Biochemist: The target is a flavin reductase from Micrococcales: MTDASPENRETISEIFKEIFGHHPAGVAIITATDEEGPVGLTASSVSSISADPAILGFSLAARRGSAAHIADADTYLVHLLDAENVELAKTFATHGAPRFGDVMNWETLPTGEPLLTDVSRVLRCRTLTQAQAGPALVFTAEVIEAARNDDPGTPLVYHRRAFHSLGEHSYII

The starting binder is a nanobody: QLQLVESGGGLVQAGGSMRLSCAASRNVSNVWMGWHRQAPGKQRELVAKINVRRTNYADSVKGRFTISRDNTKNTVYLQMNSLKVEDTAVYYCAAIVFTTLRLYWGQGTQVTVSS

Computed backbone of the complex, before any changes:
């Protein structure tokens, strides 16, 4: 019987990362606030779960930093990004990048959540369920208020560690 | 659908005071409300805005103007003291509403400061 040496055991984790790196995703920013101020993070795991009632799902990779604050928040905003928002997406994906300063277009809602005013589609949410999945937390959330404007922009896509925009060039007949 | 209605404008002597009011026609989730003004031959400029956390003022009006809000009436006020001739302008109420993410404008009210 031949051995299964450690170097021959490519982990499922390594294969998983490669496979999902080729799986395109939408891009969102989740914002919340608490007594310490506004927080936010970029997520590519936001999914539609139900239209009626309006429910979405997402995951946070670990309960630390902004993710811990979002996990504990009563309500939060899910910003569904378009291509015009790519710099916001990079900012909220970069540890230590300055956020919520005077040069960023944002406002505090009457209900407390930090709104990124350059985003054309925003959902105000409350958690229905939260579950641990390994190091990650998985959420289902009720959409309690929705916002949109007339200018949706072109879709922003994350694929192979890069941001892409859909447009006329990408239509399939 | 949202209407912003200004009131309180008119003629006032330099050094005088005036209070502007702006009422929203519906109780909607406003991100912020505030005032802009446009003098003849100039661009519209922010005067003051207020949200649930803070107020902001243009440098030219700090210490003379005060914005306040009556949350129960969806109304904001601009108290203008120590008025100067250069404060003469059309003053516009403005608001951003969460559900539309749009900036709404009132029709404006004339403020004229005479020397």
């Amino acid at each position: 019987m031949t051995d299964a040496s450690p170097e021959n055991r490519e982990t499922i984790s390594e294969i998983f990362k490669e496979i999902f790196g080729h799986h395109p995703a939408g891009v969102a920013i989740i914002t919340a606030t608490d007594e310490e101020g506004p927080v936010g993070l970029t997520a590519s795991s936001v999914s539609s779960i139900s239209a009626d009632p309006a429910i979405l799902g997402f995951s946070l990779a670990a309960r630390r930093g902004s993710a811990a604050h979002i996990a504990d928040a009563d309500t939060y905003l899910v910003h569904l990004l378009d291509a015009e928002n790519v710099e916001l997406a990079k900012t909220f994906a970069t540890h230590g990048a300055p956020r919520f300063g005077d040069v960023m277009n944002w406002e505090t809602l009457p209900t407390g959540e930090p709104l990124l005013t350059d985003v054309s589609r925003v959902l105000r949410c409350r958690t229905l369920t939260q579950a641990q999945a390994g190091p990650a937390l998985v959420f289902t959330a009720e959409v309690i208020e929705a916002a949109r404007n007339d200018d949706p922009g072109t879709p922003l896509v994350y694929h192979r560690r890069a941001f892409h925009s859909l447009g006329e060039h990408s239509y399939i007949i | 659908q949202l209407q912003l209605v200004e009131s309180g404008g008119g003629l006032v002597q330099a050094g005088g005071s005036m209070r502007l009011s702006c009422a929203a026609s519906r109780n909607v989730s406003n991100v912020w409300m505030g005032w802009h003004r446009q003098a003849p031959g100039k661009q519209r400029e922010l005067v003051a805005k207020i949200n649930v956390r803070r107020t902001n003022y243009a440098d030219s009006v700090k210490g003379r103007f005060t914005i306040s809000r009556d949350n129960t009436k969806n109304t904001v006020y601009l108290q203008m003291n120590s008025l100067k001739v250069e404060d003469t302008a059309v003053y516009y109420c403005a608001a951003i509403v969460f559900t539309t993410l749009r900036l709404y404008w009132g029709q404006g009210t004339q403020v004229t400061v005479s020397s």

Where do they meet?

Structural biologist: On target strands carrying Trp106 to Leu109, Leu115, Val122 and Glu145 to Arg148, plus adjoining loops. The binder's CDR1 and CDR2 gather around target Glu107, while Phe98 in CDR3 covers a largely hydrophobic patch. Numbering is sequential along each chain, with no antibody scheme. Every structure and outcome here is a model's prediction, not a measurement.

Biochemist: In the first trial, do the binder mutations p.Ser29Val and p.Asn51Ser improve or spoil binding?

Structural biologist: They greatly improve predicted binding, making this the running best. In CDR1, Val29 rests against target Pro110, which serine only grazed. In CDR2, Ser51 keeps asparagine's hydrogen bond to target Glu107, although binder Lys49 loses its salt bridge there. A nonpolar neighbour plausibly suits proline, but neither mutation is isolated.

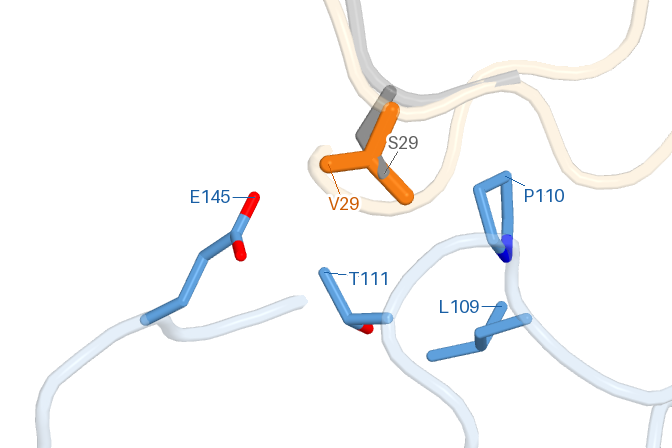
The p.Ser29Val site, with the old side chain gray, the new one orange, and target residues including Pro110 and Glu145 blue. Each close-up shows one of several predicted models, with close polar atoms joined by dashes; the text follows the consensus of the predictions, so the two can differ.

Biochemist: Do p.Asn30Phe, p.Lys49Tyr and p.Arg53Trp give the target a stronger partner?

Structural biologist: No, a far weaker one is predicted, with no reliable pose. Arg53 in CDR2 had formed salt bridges with target Asp102 and Glu107 and hydrogen-bonded to the backbone of target Trp106. Losing its charge beside those acids may contribute.

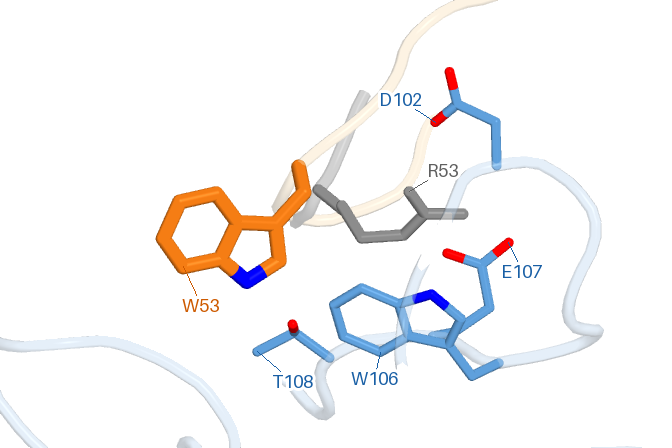
The p.Arg53Trp mutation, overlaid on the earlier pose, with target Asp102, Trp106 and Glu107.

Biochemist: Are p.Arg53Tyr, p.Thr99Val and p.Arg102Lys worth making?

Structural biologist: Probably not; binding is predicted to fall. In CDR3, Val99 keeps the backbone hydrogen bond to target Arg148, and Lys102 the salt bridge to target Asp150. Suspicion therefore falls on binder Tyr53, which trades arginine's polar network for contact with target Thr108.

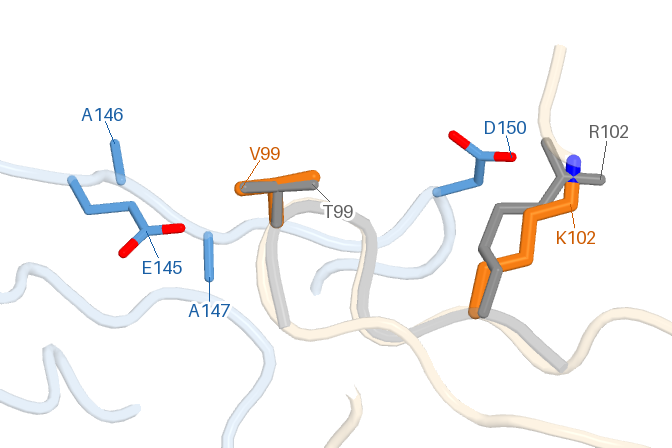
The p.Thr99Val and p.Arg102Lys sites with target Glu145, Ala147 and Asp150.

Biochemist: Do p.Asn30Asp, p.Ser51Arg and p.Arg54Phe help or hurt?

Structural biologist: They hurt predicted binding badly, even though binder Arg51 forms a salt bridge with target Glu107. Binder position 30 still skims target Pro110, and Phe54 loses only a marginal contact with target Asp102. The contacts don't explain so large a drop.

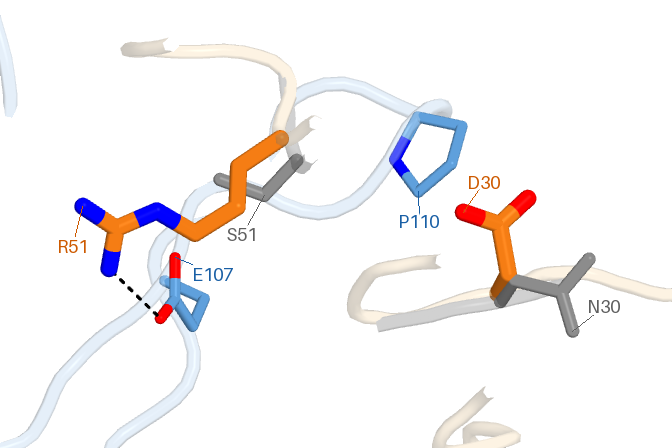
The p.Ser51Arg and p.Asn30Asp sites with target Glu107 and Pro110.

Biochemist: Would p.Arg53Phe with p.Phe98Val make a stronger partner than the running best?

Structural biologist: No, a much weaker one is expected, and its placement is uncertain. Binder Phe98 had spanned target Leu109, Leu115, Val122, Arg124, Glu145 and Ala147. Valine is probably too small to cover that patch, though the loss of binder Arg53 could matter as much.

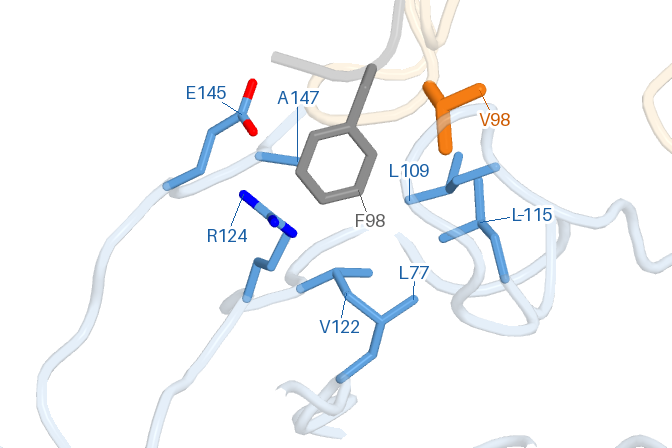
The p.Phe98Val mutation, overlaid on the earlier pose, with target Leu109, Leu115 and Val122.

Biochemist: What about p.Arg53Ala, p.Phe98Lys and p.Arg102Asn? Worth it?

Structural biologist: Probably not; predicted binding falls steeply, and no dependable pose emerges. The binder gives up two arginines that paired with target acids, and Lys98 would bring a charge onto the hydrophobic patch, where burial is likely costly.

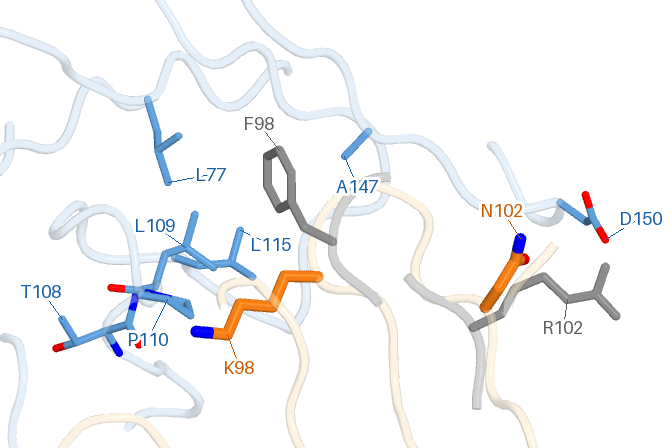
The p.Phe98Lys and p.Arg102Asn mutations, overlaid on the earlier pose, with target Leu109, Leu115 and Asp150.

Biochemist: Do p.Lys49Gln, p.Phe98Val and p.Leu101Val improve or spoil binding?

Structural biologist: They spoil it severely in the prediction, leaving the pose unresolved. Binder Lys49 had no stable contact, but Leu101 lay against target Ser120, Ala147 and Arg148. With binder Arg53 retained, shrinking two hydrophobic CDR3 side chains seems the likeliest cause.

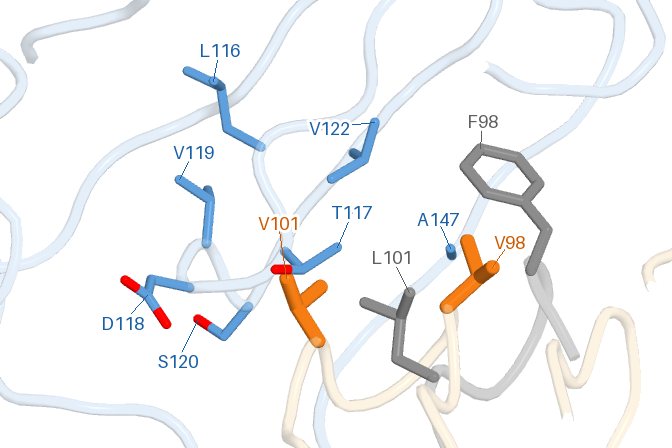
The p.Phe98Val and p.Leu101Val sites with target Ser120, Val122 and Ala147.

Biochemist: Does the target get a stronger partner from p.Val29Leu, p.Asn30Ile and p.Thr99Ser?

Structural biologist: Yes, a stronger one is predicted, and it becomes the running best. Binder Leu29 reaches target Glu145 as well as Pro110, while Ile30 stays peripheral. Binder Ser99 gives up threonine's contact with that glutamate but keeps the backbone bond to target Arg148. Leucine's longer reach may help, though the credit belongs to the set.

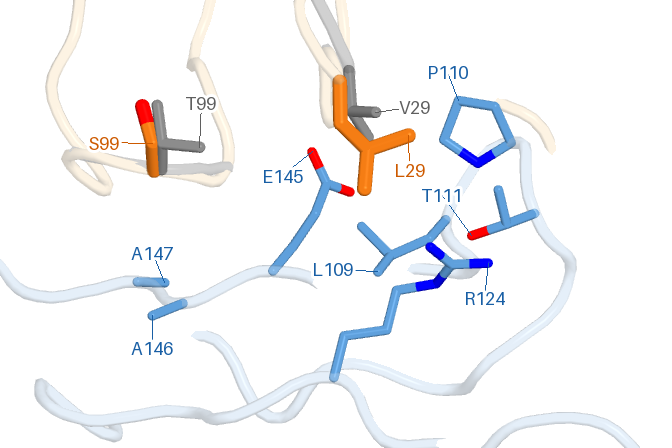
The p.Val29Leu and p.Thr99Ser sites with target Pro110, Glu145 and Ala147.

Biochemist: Are p.Val52His, p.Arg53Leu and p.Ser99Trp worthwhile?

Structural biologist: Probably not; a large loss is predicted. Binder His52 extends valine's contact with target Thr108 to Leu109 and Pro110, and binder Trp99 keeps the backbone bond. But Leu53 cannot supply arginine's salt bridge to target Asp102 or hydrogen bond to target Trp106, which may outweigh the added packing.

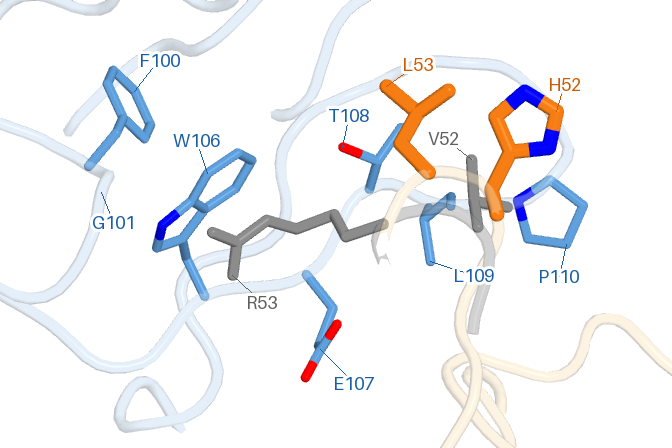
The p.Arg53Leu and p.Val52His sites with target Trp106, Thr108 and Pro110.

Biochemist: Do p.Val52Gly, p.Arg102Lys and p.Leu103Thr tend to help or harm binding?

Structural biologist: They are predicted to harm it. Binder Gly52 swaps packing against target Thr108 for a backbone hydrogen bond, and neighbouring Arg53 loses its salt bridge to target Asp102. Binder Lys102 still pairs with target Asp150, and position 103 stays off the interface. Perhaps valine helps hold CDR2 in place.

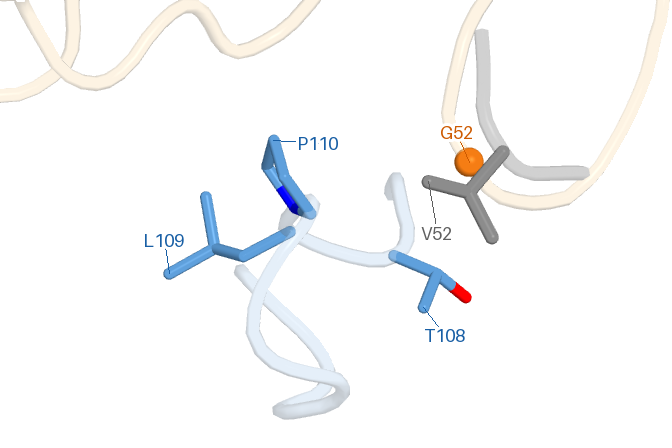
The p.Val52Gly site with target Thr108, Leu109 and Pro110.

Biochemist: Would p.Leu29Met, p.Ile30His and p.Arg53Tyr make a stronger partner?

Structural biologist: No, a weaker one, as modelled. Binder Met29 keeps target Pro110 but exchanges Glu145 for Leu109, and binder His30 remains marginal. Tyr53 again lies against target Thr108 without arginine's polar bonds, a plausible source of the loss.

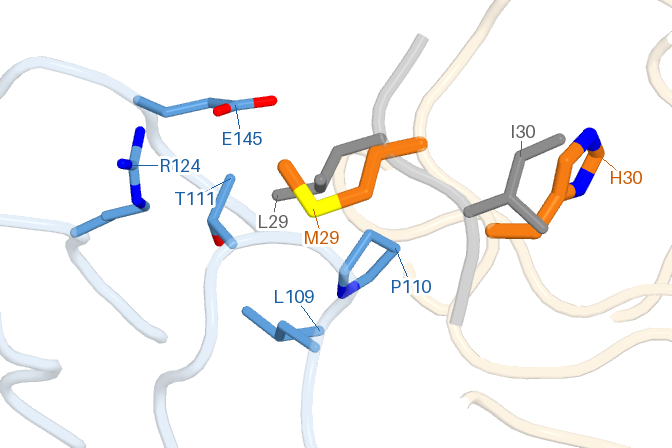
The p.Leu29Met and p.Ile30His sites with target Leu109, Pro110 and Glu145.

Biochemist: And p.Ser51Gly, p.Arg54Gly and p.Ile96Tyr? Worth it?

Structural biologist: Probably, yes. A gain is predicted, and all three join the running best. Binder Gly51 loses the hydrogen bond to target Glu107, but binder Lys49 and Trp32 now engage that acid, through a salt bridge and packing respectively. Gly54 drops arginine's faint contacts, Tyr96 in CDR3 just reaches target Thr117, and binder Arg53 loses its bridge to target Asp102. The glycines may let CDR2 settle differently, but the contacts give no clear explanation.

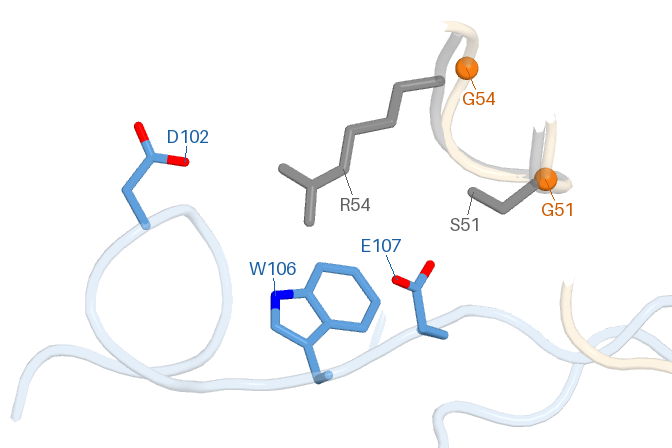
The p.Arg54Gly and p.Ser51Gly sites with target Asp102, Trp106 and Glu107.

Biochemist: Do p.Arg53Phe, p.Tyr96Gln and p.Ser99Val improve or spoil binding?

Structural biologist: They spoil predicted binding badly, with no trustworthy placement. In the running best, Arg53 hydrogen-bonds to the backbones of target Gly101 and Trp106. Phenylalanine's ring has no donor for either, which may be part of the reason.

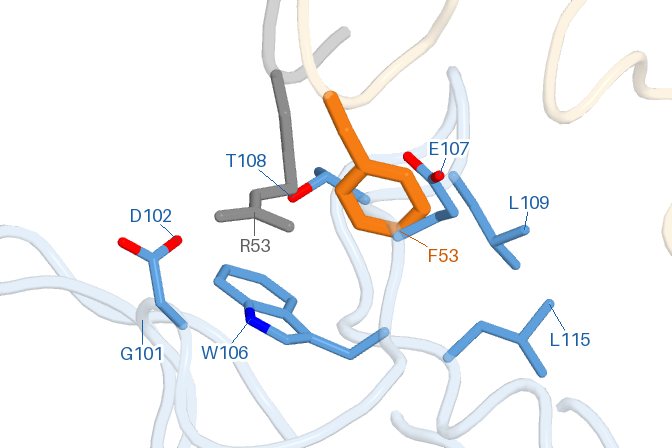
The p.Arg53Phe mutation, overlaid on the earlier pose, with target Gly101, Trp106 and Glu107.

Biochemist: Do p.Leu29Ile and p.Ile30Asn yield a stronger partner?

Structural biologist: No, a weaker one is computed. Binder Ile29 still meets target Pro110 and Glu145, Asn30 only brushes that proline, and binder Leu101 loses contact with target Leu115. These small shifts explain little; side-chain shape within CDR1 may matter.

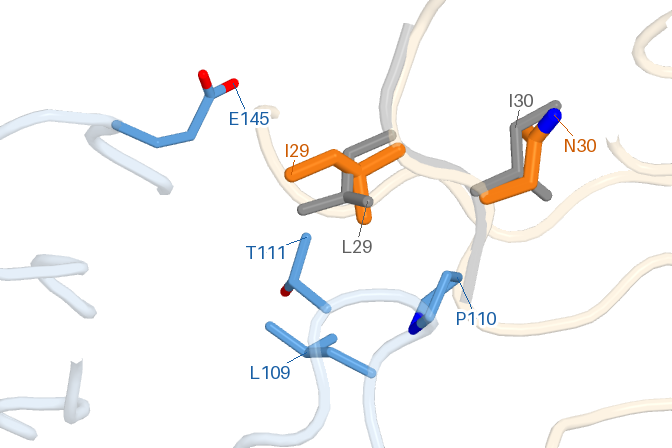
The p.Leu29Ile and p.Ile30Asn sites with target Pro110 and Glu145.

Biochemist: Is p.Ile30Ala with p.Tyr96Ile worth making?

Structural biologist: Probably not; binding is predicted to fall sharply. Neither position had much direct contact, yet binder Val31, Lys49 and Leu101 let go of target Leu109, Glu107 and Leu115, respectively. One or both mutated positions may support the binding loops indirectly.

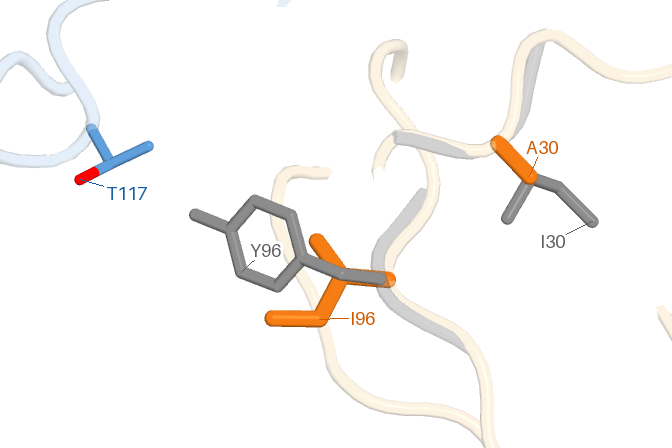
The p.Ile30Ala and p.Tyr96Ile sites with target Thr117.

Biochemist: Do p.Ile30Leu, p.Arg53Trp and p.Arg102Asn help or hurt?

Structural biologist: They hurt greatly, by the prediction. Binder Leu30 stays peripheral, and Asn102 loses only a faint contact with target Asp150. Binder Trp53 forfeits both hydrogen bonds to the target backbone and scarcely reaches target Thr108, suggesting that bulk cannot replace arginine's donors.

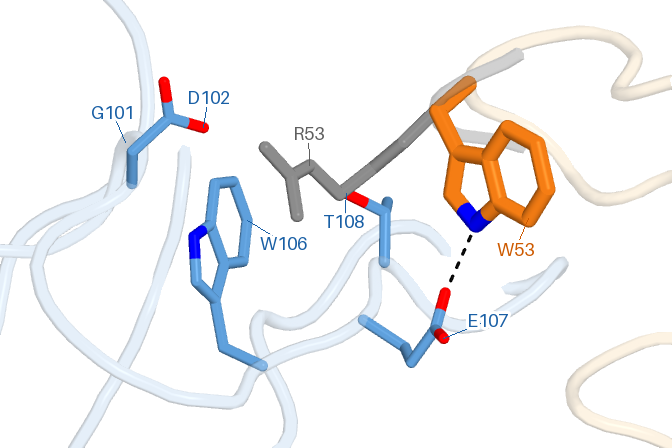
The p.Arg53Trp site with target Gly101, Trp106 and Thr108.

Biochemist: Would p.Trp32Ser, p.Asn56Glu and p.Arg102Lys give a stronger partner?

Structural biologist: No, a roughly equivalent one is predicted, so the running best stands. Binder Ser32 loses tryptophan's packing against target Glu107, Glu56 stays clear of the target, and Lys102 forms a salt bridge with target Asp150. These effects may be small, or may cancel.

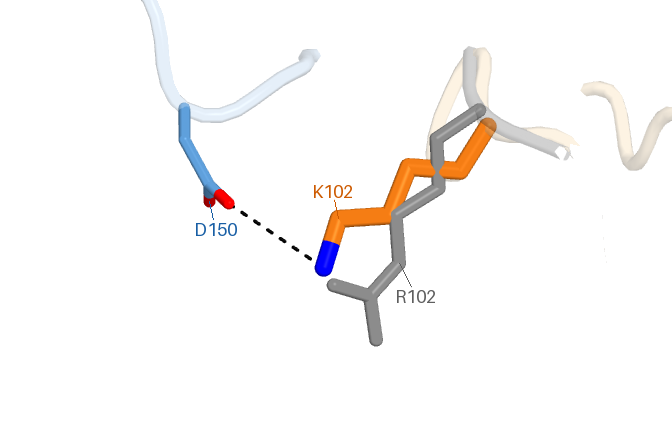
The p.Arg102Lys site with target Asp150.

Biochemist: Are p.Ile30Trp, p.Arg53Trp and p.Ser99Trp worth it?

Structural biologist: Probably not; a steep fall is expected. Binder Trp30 hardly meets target Pro110, and Trp99 keeps the backbone bond to target Arg148. Trp53 again lacks arginine's hydrogen bonds, while binder Leu29 and Val31 lose target Glu145 and Leu115, respectively. Both CDR1 and CDR2 seem to fit less well.

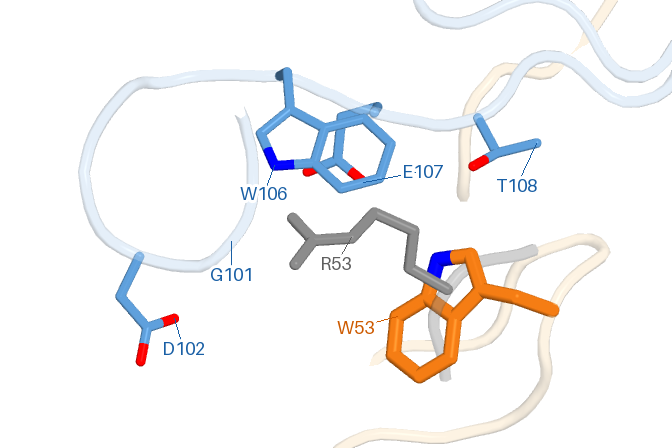
The p.Arg53Trp site with target Trp106, Glu107 and Thr108.

Biochemist: Which design ranks best overall?

Structural biologist: The one from the twelfth trial: QLQLVESGGGLVQAGGSMRLSCAASRNVLIVWMGWHRQAPGKQRELVAKIGVRGTNYADSVKGRFTISRDNTKNTVYLQMNSLKVEDTAVYYCAAYVFSTLRLYWGQGTQVTVSS

It carries p.Ser29Leu, p.Asn30Ile, p.Asn51Gly, p.Arg54Gly, p.Ile96Tyr and p.Thr99Ser. Its interface is confidently modelled, and its predicted binding is far better than the start's.

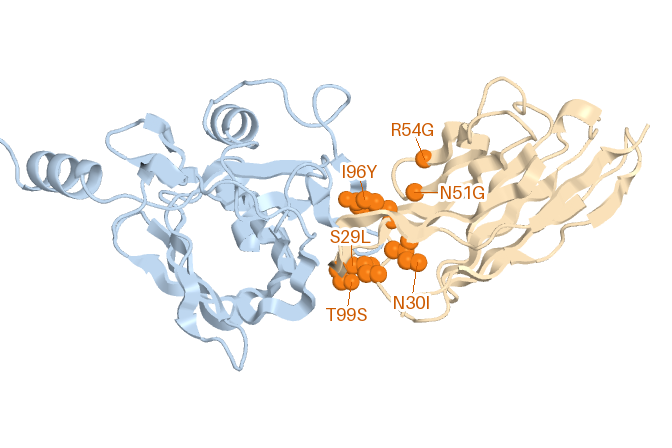
The whole final complex, target pale blue and binder pale orange, with side chains that differ from the start as orange spheres.

Biochemist: So what does this target want from a binder?

Structural biologist: The predictions favor two binder anchors: Arg53, donating hydrogen bonds to the backbones of target Gly101 and Trp106, and Phe98, laying a large hydrophobic ring over target Leu109, Leu115 and Val122. Every variant replacing either fares worse, although neither is ever changed alone.

Around them, they favor nonpolar binder side chains: Leu29 against target Pro110, Val31 and Leu101 against target Leu115, and Val52 against target Thr108. Binder Lys49 complements target Glu107, while position 99 bonds through its backbone, so serine suffices. The binder's Ile30, Gly51, Gly54 and Tyr96 belong to favored combinations despite little direct contact. The predictions argue against aromatic or aliphatic replacements at binder position 53, small or charged ones at 98, and assuming that an extra salt bridge means a better design.